The starting design is an 81-residue helical minibinder against a bacterial protein containing a methylated-DNA-[protein]-cysteine S-methyltransferase DNA binding domain.

Target sequence: MSIESSPVPLNKTARIEAIIALIPAGRVVSYGQVADLAGLPGRARLVGKVLRETDKVLPWHRVLGAAGTISLPKGSPSFAEQTGRLQREGVVVIGGRVRMKEWQWQPDLAELLFLLPF

Starting binder sequence: SYRRMAKLLARVLIKERPKYAKDHAAIYEATKAGDLKEAIRLTEAVMKQVTNKKEYYILEFIRNVLVRMLENPGVDKGDDQ

A model of the two together, with the target as the first chain:
């Protein structure tokens, strides 16, 4: 074989974690947006799985459902914690929902790609 | 969107990999023409040759987006430029 093998891509978990780690304080993203930014369009459910299973300290509270909803059970400690963390960052949370048009992170994709750790 | 992807493709691939500039331009032109199957074929072909880790990631990103668009017509309706 005269052709070197192609490099192995960064695994999907690591991509998702790297994107989430870059979300600025005071900004929010949807699960679908994280998947899009990680180059994994359509994989919003995988983002949720990664956040549930990761051993990394990540700003998980900045990740919301598509309509800006906190996806945790209403009244749960985790719901209250996510709400509180967002509010401490200045994000307006009303009825478990954030207005995505106002608070959504809108990174330049080209610049984001230069920030990734590979 | 198509516009964001084509702009990103042009900036990153041309700047990072002059060796594959003609391949990158062909991917761009096929994407611009809406020939998603050809764009995917060209992207996958270049992915087999590149050795740079970030360039491979960018090409895979492009392929995944093109595949999503092919499988979900109308997903990119917001392309206004």
């Amino acid at each position: 074989m005269s052709i070197e093998s192609s490099p192995v891509p960064l695994n999907k978990t690591a991509r998702i974690e790297a994107i989430i780690a870059l979300i600025p304080a005071g900004r929010v993203v949807s699960y679908g947006q994280v998947a899009d930014l990680a180059g994994l369009p359509g994989r919003a459910r995988l983002v949720g799985k990664v956040l549930r299973e990761t051993d990394k300290v990540l700003p998980w509270h900045r990740v919301l459902g598509a309509a800006g909803t906190i996806s945790l059970p209403k009244g749960s400690p985790s719901f209250a914690e996510q709400t509180g963390r967002l509010q401490r960052e200045g994000v307006v949370v009303i009825g478990g929902r954030v207005r995505m048009k106002e608070w959504q992170w809108q990174p330049d994709l080209a610049e984001l790609l230069f920030l990734l750790p590979f | 969107s198509y516009r964001r992807m084509a702009k990103l493709l042009a900036r990153v691939l041309i700047k990072e990999r002059p060796k594959y500039a003609k391949d990158h331009a062909a991917i761009y032109e096929a994407t611009k023409a809406g020939d998603l199957k050809e764009a995917i074929r060209l992207t996958e072909a270049v992915m087999k040759q590149v050795t740079n880790k970030k360039e491979y990631y960018i090409l895979e990103f492009i392929r995944n987006v093109l595949v999503r668009m092919l499988e979900n017509p109308g997903v990119d309706k917001g392309d206004d430029q």

The binder sits mainly on its fourth helix. From there, K54, Y57, I58 and F61 gather around target L113, while Y56 and E60 face the target's N-terminal stretch, and N64 and R68 meet the target loop from G39 to G42. On the binder's first helix, L8 rests against target L109. All structures and effects on binding described here are computed, not measured.

## Candidate 1

The substitution is E to Q at position 60, where the glutamate forms a salt bridge with target R15 and lies against target P9. In this model, the change appears to leave the binder far worse at binding, so the start remains the working design. No reliable bound arrangement emerges. Glutamine is similar in size but neutral, which suggests that the charge matters.

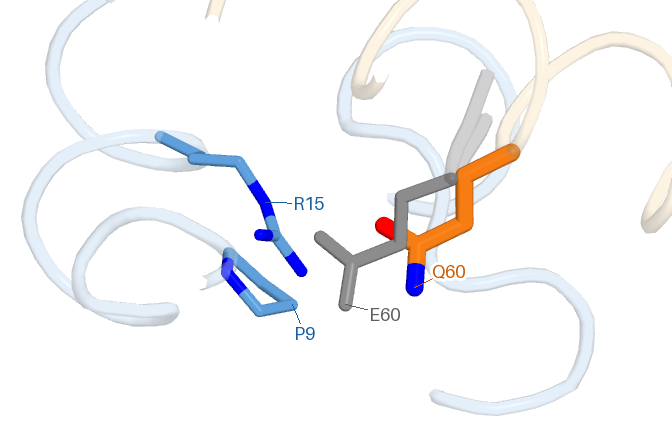
E to Q at position 60, with the old side chain gray, the new one orange, and target P9 and R15 blue. In every panel, a dashed line is a polar contact in that particular model; a bond that most other predictions lack is treated as absent in the text.

## Candidate 2

I to V at position 58 comes with R to I at position 68. The original isoleucine touches target L113, and the arginine target P41 and G42. The prediction is severely impaired binding, and neither substitution is kept. The binder cannot be placed with confidence. Both side chains become shorter, and either could be responsible.

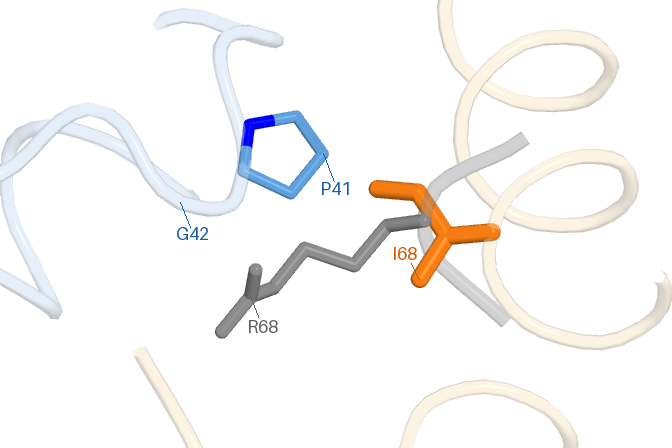
R to I at position 68, beside target P41 and G42.

## Candidate 3

N to Y at position 64 replaces an asparagine that hydrogen-bonds to the backbone of target G39 and rests on target P41. The variant is dropped, as it is expected to bind far worse. Its placement is too uncertain to read contacts from, but a bulky ring probably cannot reproduce the small amide's bond to the loop.

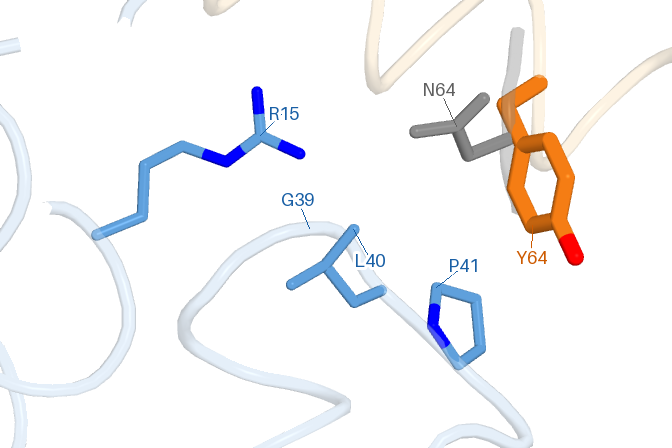
N to Y at position 64, with target R15, G39, L40 and P41.

## Candidate 4

N to L at position 64 replaces the same partner of target G39 and P41. The variant is predicted to bind much less strongly than the working design, and the asparagine stays. Again there is no dependable complex. Leucine is close to asparagine in size but its side chain cannot hydrogen-bond, so bulk alone is unlikely to explain the losses here.

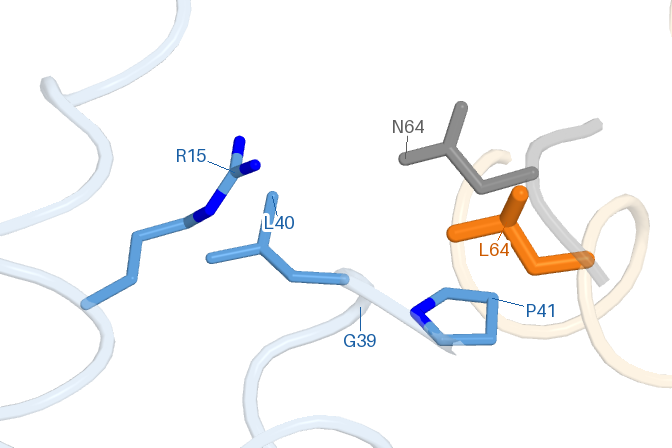
N to L at position 64, with target R15, G39, L40 and P41.

## Candidate 5

R to F at position 17 alters a binder loop residue that has no consistent contact with the target. Computed binding is greatly improved, and this becomes the working design. The phenylalanine only grazes target F114, while binder K54 stops packing against target F118 and binder E60 leaves target P9. An aromatic ring plausibly suits this nonpolar patch better than a charge, though so light a contact does not fully explain the gain.

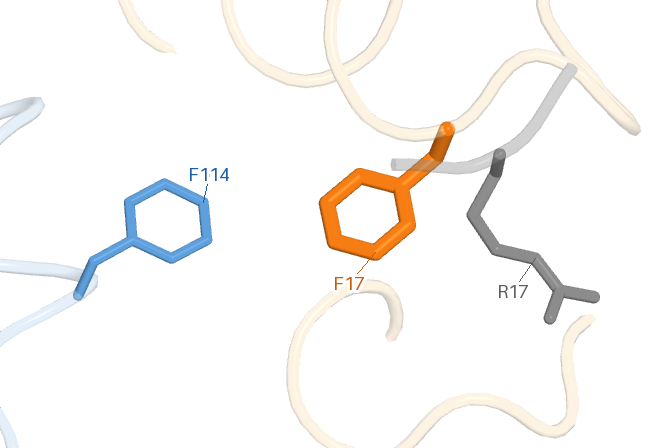
R to F at position 17, near target F114.

## Candidate 6

Q to K at position 49 is paired with Y to M at position 56. The glutamine, on the third helix, has no lasting target contact, and the tyrosine lies against target P7 and P9. Relative to the working design, predicted binding improves, and both substitutions are carried forward. Neither new residue holds a contact with the target, so the gain is unexplained and cannot be assigned to either.

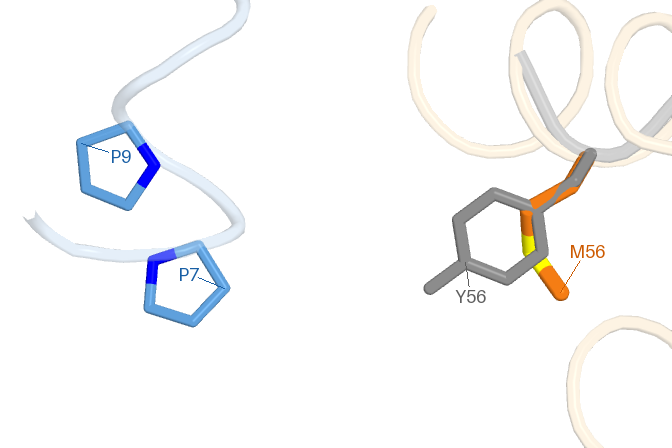
Y to M at position 56, with target P7 and P9.

## Candidate 7

M to L at position 56 exchanges the methionine, which has no regular target partner, for a branched side chain. In this model, the binder appears no better or worse, and methionine stays. Leucine just brushes target P7, suggesting that neither residue contributes much directly.

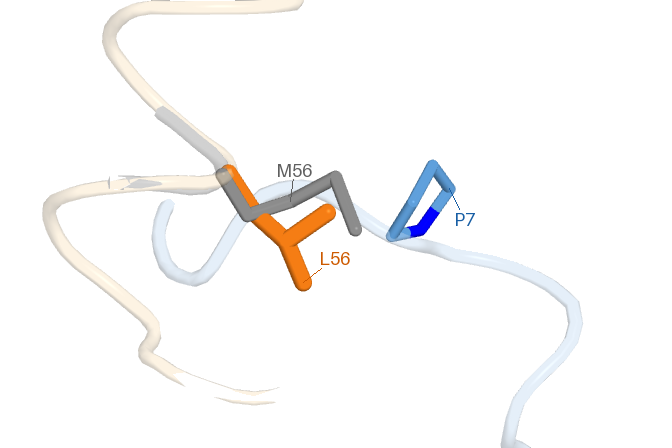
M to L at position 56, near target P7.

## Candidate 8

E to Y at position 60 puts a ring in place of the acid paired with target R15. Modelled binding is heavily impaired, and the glutamate is retained. The tyrosine settles against target P9, but that packing apparently cannot replace the salt bridge, in keeping with the glutamine result.

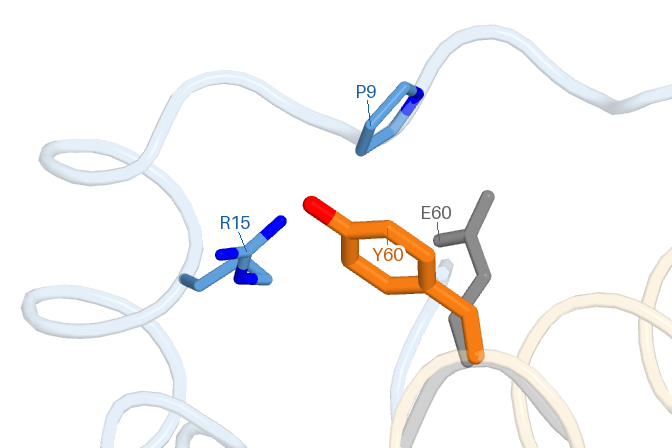
E to Y at position 60, with target P9 and R15.

## Candidate 9

K to M at position 54 accompanies N to L at position 64. In the working design, the lysine hydrogen-bonds to the backbone of target L113, L116 and F118 and touches target F114, while the asparagine meets target G39 and P41. This variant is dropped, with far worse binding predicted and no trustworthy placement. Methionine lacks the lysine's hydrogen-bonding amine, but the leucine is already damaging alone, so the cost at position 54 is unknown.

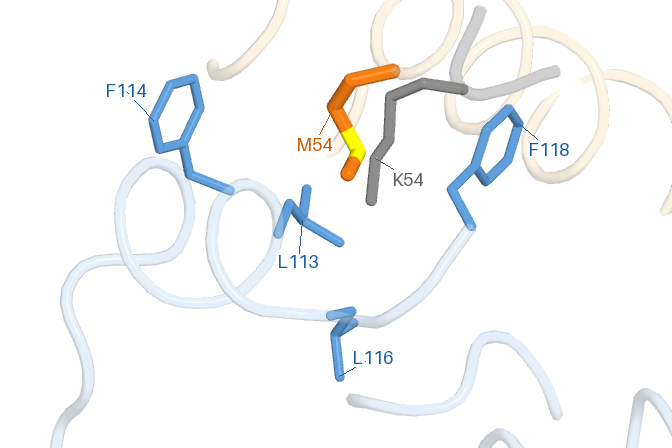
K to M at position 54, with target L113, F114, L116 and F118.

## Candidate 10

V to K at position 12 changes a first-helix residue seated on target A110 and F114. The variant is expected to bind much less strongly than the working design and is set aside. Lysine reaches the same residues and binder M5 gains target D36, but binder Y57 and I58 both lose target L113. A long, charged side chain on this nonpolar surface may shift the binder off its central packing.

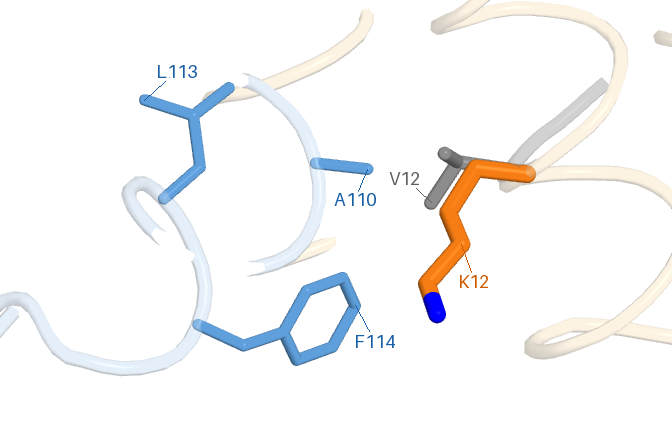
V to K at position 12, with target A110, L113 and F114.

## Candidate 11

N to G at position 64 removes the side chain that bonds to target G39 and touches target P41. Computed binding is greatly weakened, so the working design stands. Glycine scarcely reaches either residue, and binder V12 loses target A110. With large, similar-sized and minimal replacements all faring poorly, the amide's hydrogen bond is the likely common factor. Glycine may also loosen the helix.

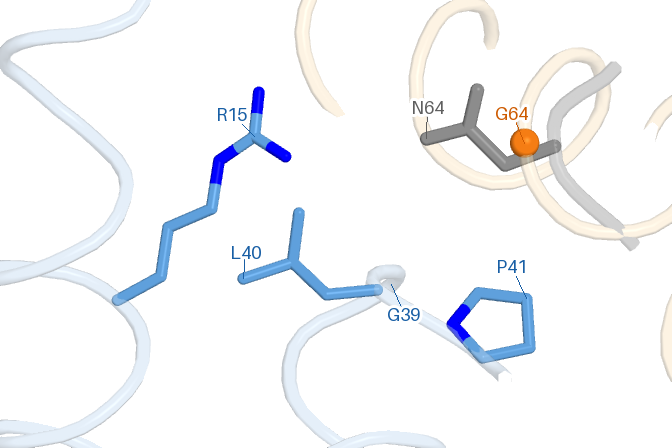
N to G at position 64, with target R15, G39, L40 and P41.

## Candidate 12

R to Y at position 68 replaces an arginine that now touches only target P41. Predicted binding improves, and the tyrosine joins the working design. It covers target P41 and G42, although binder N64 gives up its packing against that proline. A flat ring probably suits the surface offered by proline and glycine better than a flexible, charged chain does.

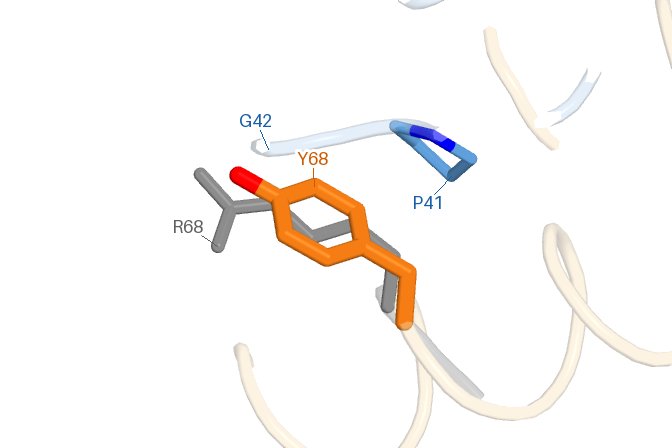
R to Y at position 68, beside target P41 and G42.

## Candidate 13

Y to Q at position 57 changes a residue that hydrogen-bonds to target R15 and nestles among target R15, L113, L116 and F118. In this model, the substitution appears to leave binding far worse, and it is not kept. Glutamine retains only target F118, and the salt bridge from binder E60 to target R15 disappears. The tyrosine may both fill a nonpolar hollow and hold the arginine in place for the glutamate.

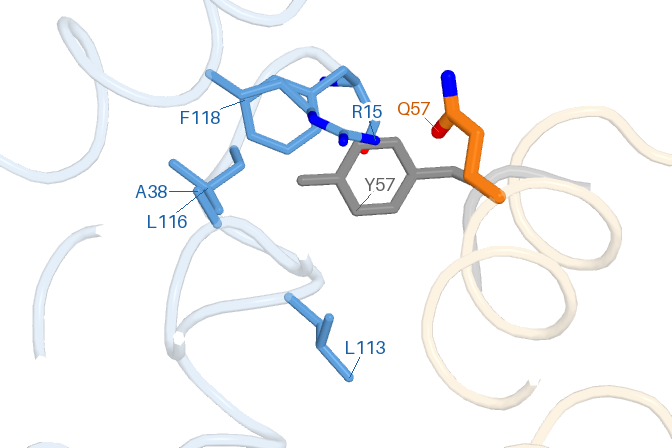
Y to Q at position 57, with target R15, A38, L113, L116 and F118.

## Candidate 14

Y to W at position 57 enlarges the ring that bonds to target R15 and lies among target L113, L116 and F118. The prediction is impaired binding, and tyrosine stays. Tryptophan keeps the packing partners, and binder K54 gains packing against target F118, but the hydrogen bond to the arginine is gone. The milder loss than with glutamine suggests that aromatic packing does much of the work, with tyrosine's hydroxyl or fit adding more.

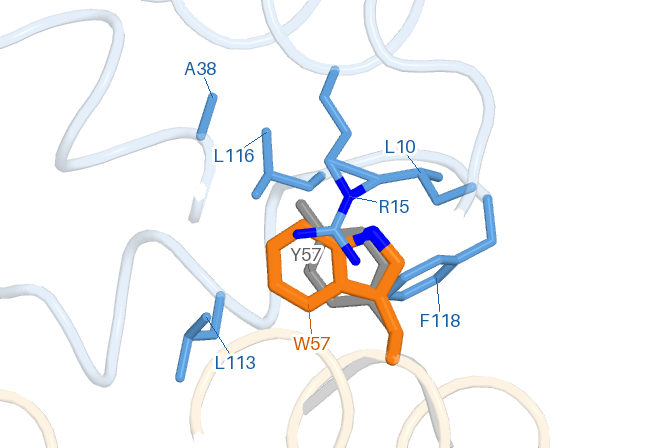
Y to W at position 57, with target residues including R15, L113, L116 and F118.

## Candidate 15

Y to L at position 2 comes with Y to D at position 57. Binder Y2 hydrogen-bonds to target D36 and lies against it and target P41, while binder Y57 links target R15 with L113, L116 and F118. The variant is dropped for far worse predicted binding.

Leucine keeps only packing against target D36, and aspartate only target F118. Binder E60 loses its salt bridge, binder F17 leaves target F114, and binder K54 loses its bond to target F118. New contacts from binder M5 and V12, to target D36 and L113 respectively, evidently do not compensate. Losing the ring at position 57 could suffice, but the two effects are not separated.

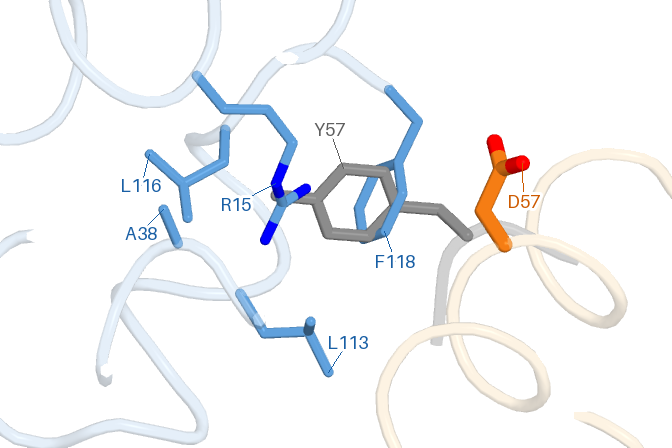
Y to D at position 57, with target R15, A38, L113, L116 and F118.

## Candidate 16

E to V at position 60 is combined with Y to K at position 68. The glutamate pairs with target R15, and the tyrosine covers target P41 and G42. The variant is modelled as binding much less strongly than the working design, and neither change is adopted. Valine touches target V8, lysine keeps just target P41, and binder K54 adds packing against target F118. The missing salt bridge fits the earlier losses at position 60, though both substitutions may contribute.

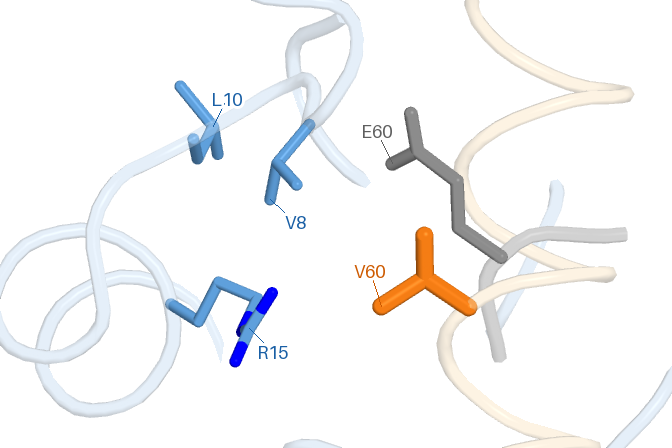
E to V at position 60, with target V8, L10 and R15.

## Candidate 17

L to M at position 8 alters a first-helix contact with target L109 and A110. Computed binding is essentially unchanged, and leucine remains. Methionine meets the same residues, so this spot seems to accept either medium-sized hydrophobic side chain.

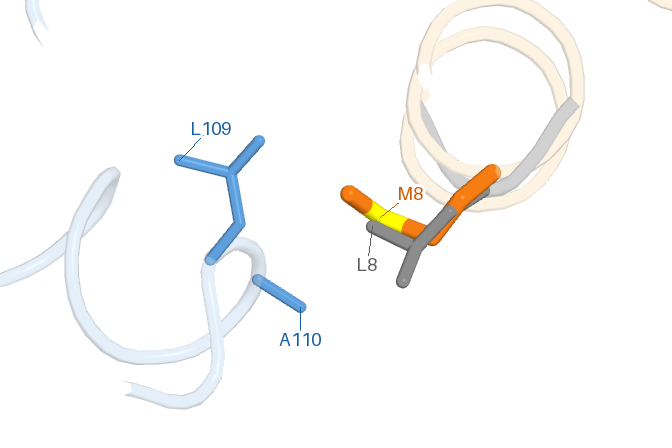
L to M at position 8, beside target L109 and A110.

## Candidate 18

F to Y at position 17 adds a hydroxyl to a ring that now rests against target F114. Relative to the working design, predicted binding holds about level, and phenylalanine is retained. Tyrosine makes only a glancing contact with that residue, which suggests that aromatic character matters more here than close packing.

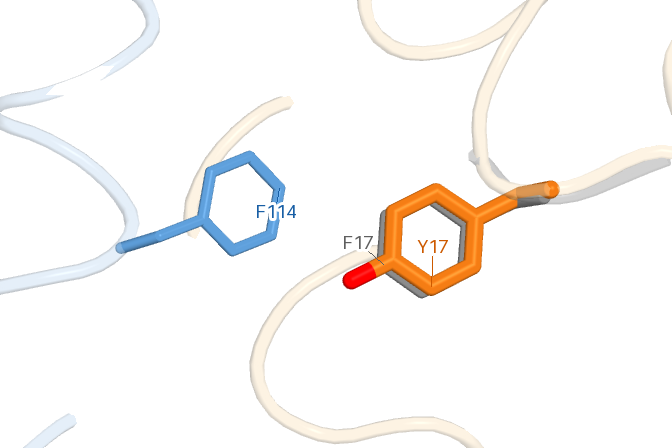
F to Y at position 17, near target F114.

## Candidate 19

Y to V at position 2 shortens the side chain that hydrogen-bonds to target D36 and lies against both D36 and P41. In this model, the binder appears far worse at binding, and tyrosine stays. Valine makes no sustained target contact. Binder V12 loses target A110, while binder E60 and V65 pick up target P9 and P41 respectively. The tyrosine probably anchors this end of the first helix across a gap that valine cannot span.

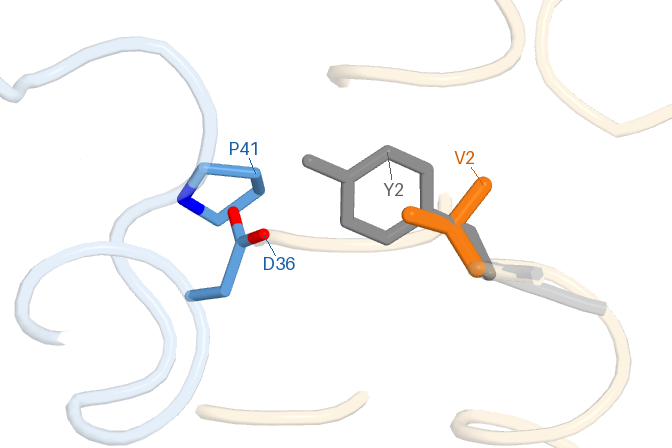
Y to V at position 2, with target D36 and P41.

## The final design and what the target wants

The best design overall is candidate 12, predicted to bind far better than the start, with a confidently modelled interface. It carries R to F at position 17, Q to K at position 49, Y to M at position 56 and R to Y at position 68.

Final binder sequence: SYRRMAKLLARVLIKEFPKYAKDHAAIYEATKAGDLKEAIRLTEAVMKKVTNKKEMYILEFIRNVLVYMLENPGVDKGDDQ

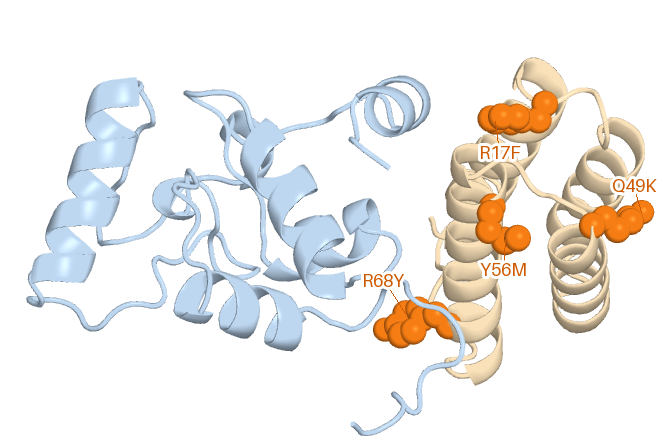
The final complex, with the target pale blue, the binder pale orange, and side chains that differ from the start as orange spheres.

The predictions favor a binder that holds target R15 with both a glutamate at position 60 and a tyrosine at position 57, whose ring also lies among target L113, L116 and F118. Along target D36 to G42, they favor tyrosine at position 2, asparagine at position 64 for its backbone hydrogen bond, and tyrosine at position 68.

The target's nonpolar helix face, from L109 to F114, is best met with mostly hydrophobic side chains: leucine or methionine at position 8, valine at 12, and phenylalanine or tyrosine at 17. Binder M5, L9, E16, I58 and F61 also line this face, and binder K54 bonds to the nearby target backbone, but none of these is varied alone. Positions 49 and 56 lie outside the steady interface.

The changes to avoid, on these predictions, are removing the charge at position 60, replacing the amide at 64, exchanging the tyrosine at 57 even for tryptophan, shortening the side chain at 2, and placing a long, positively charged residue at 12 or 17.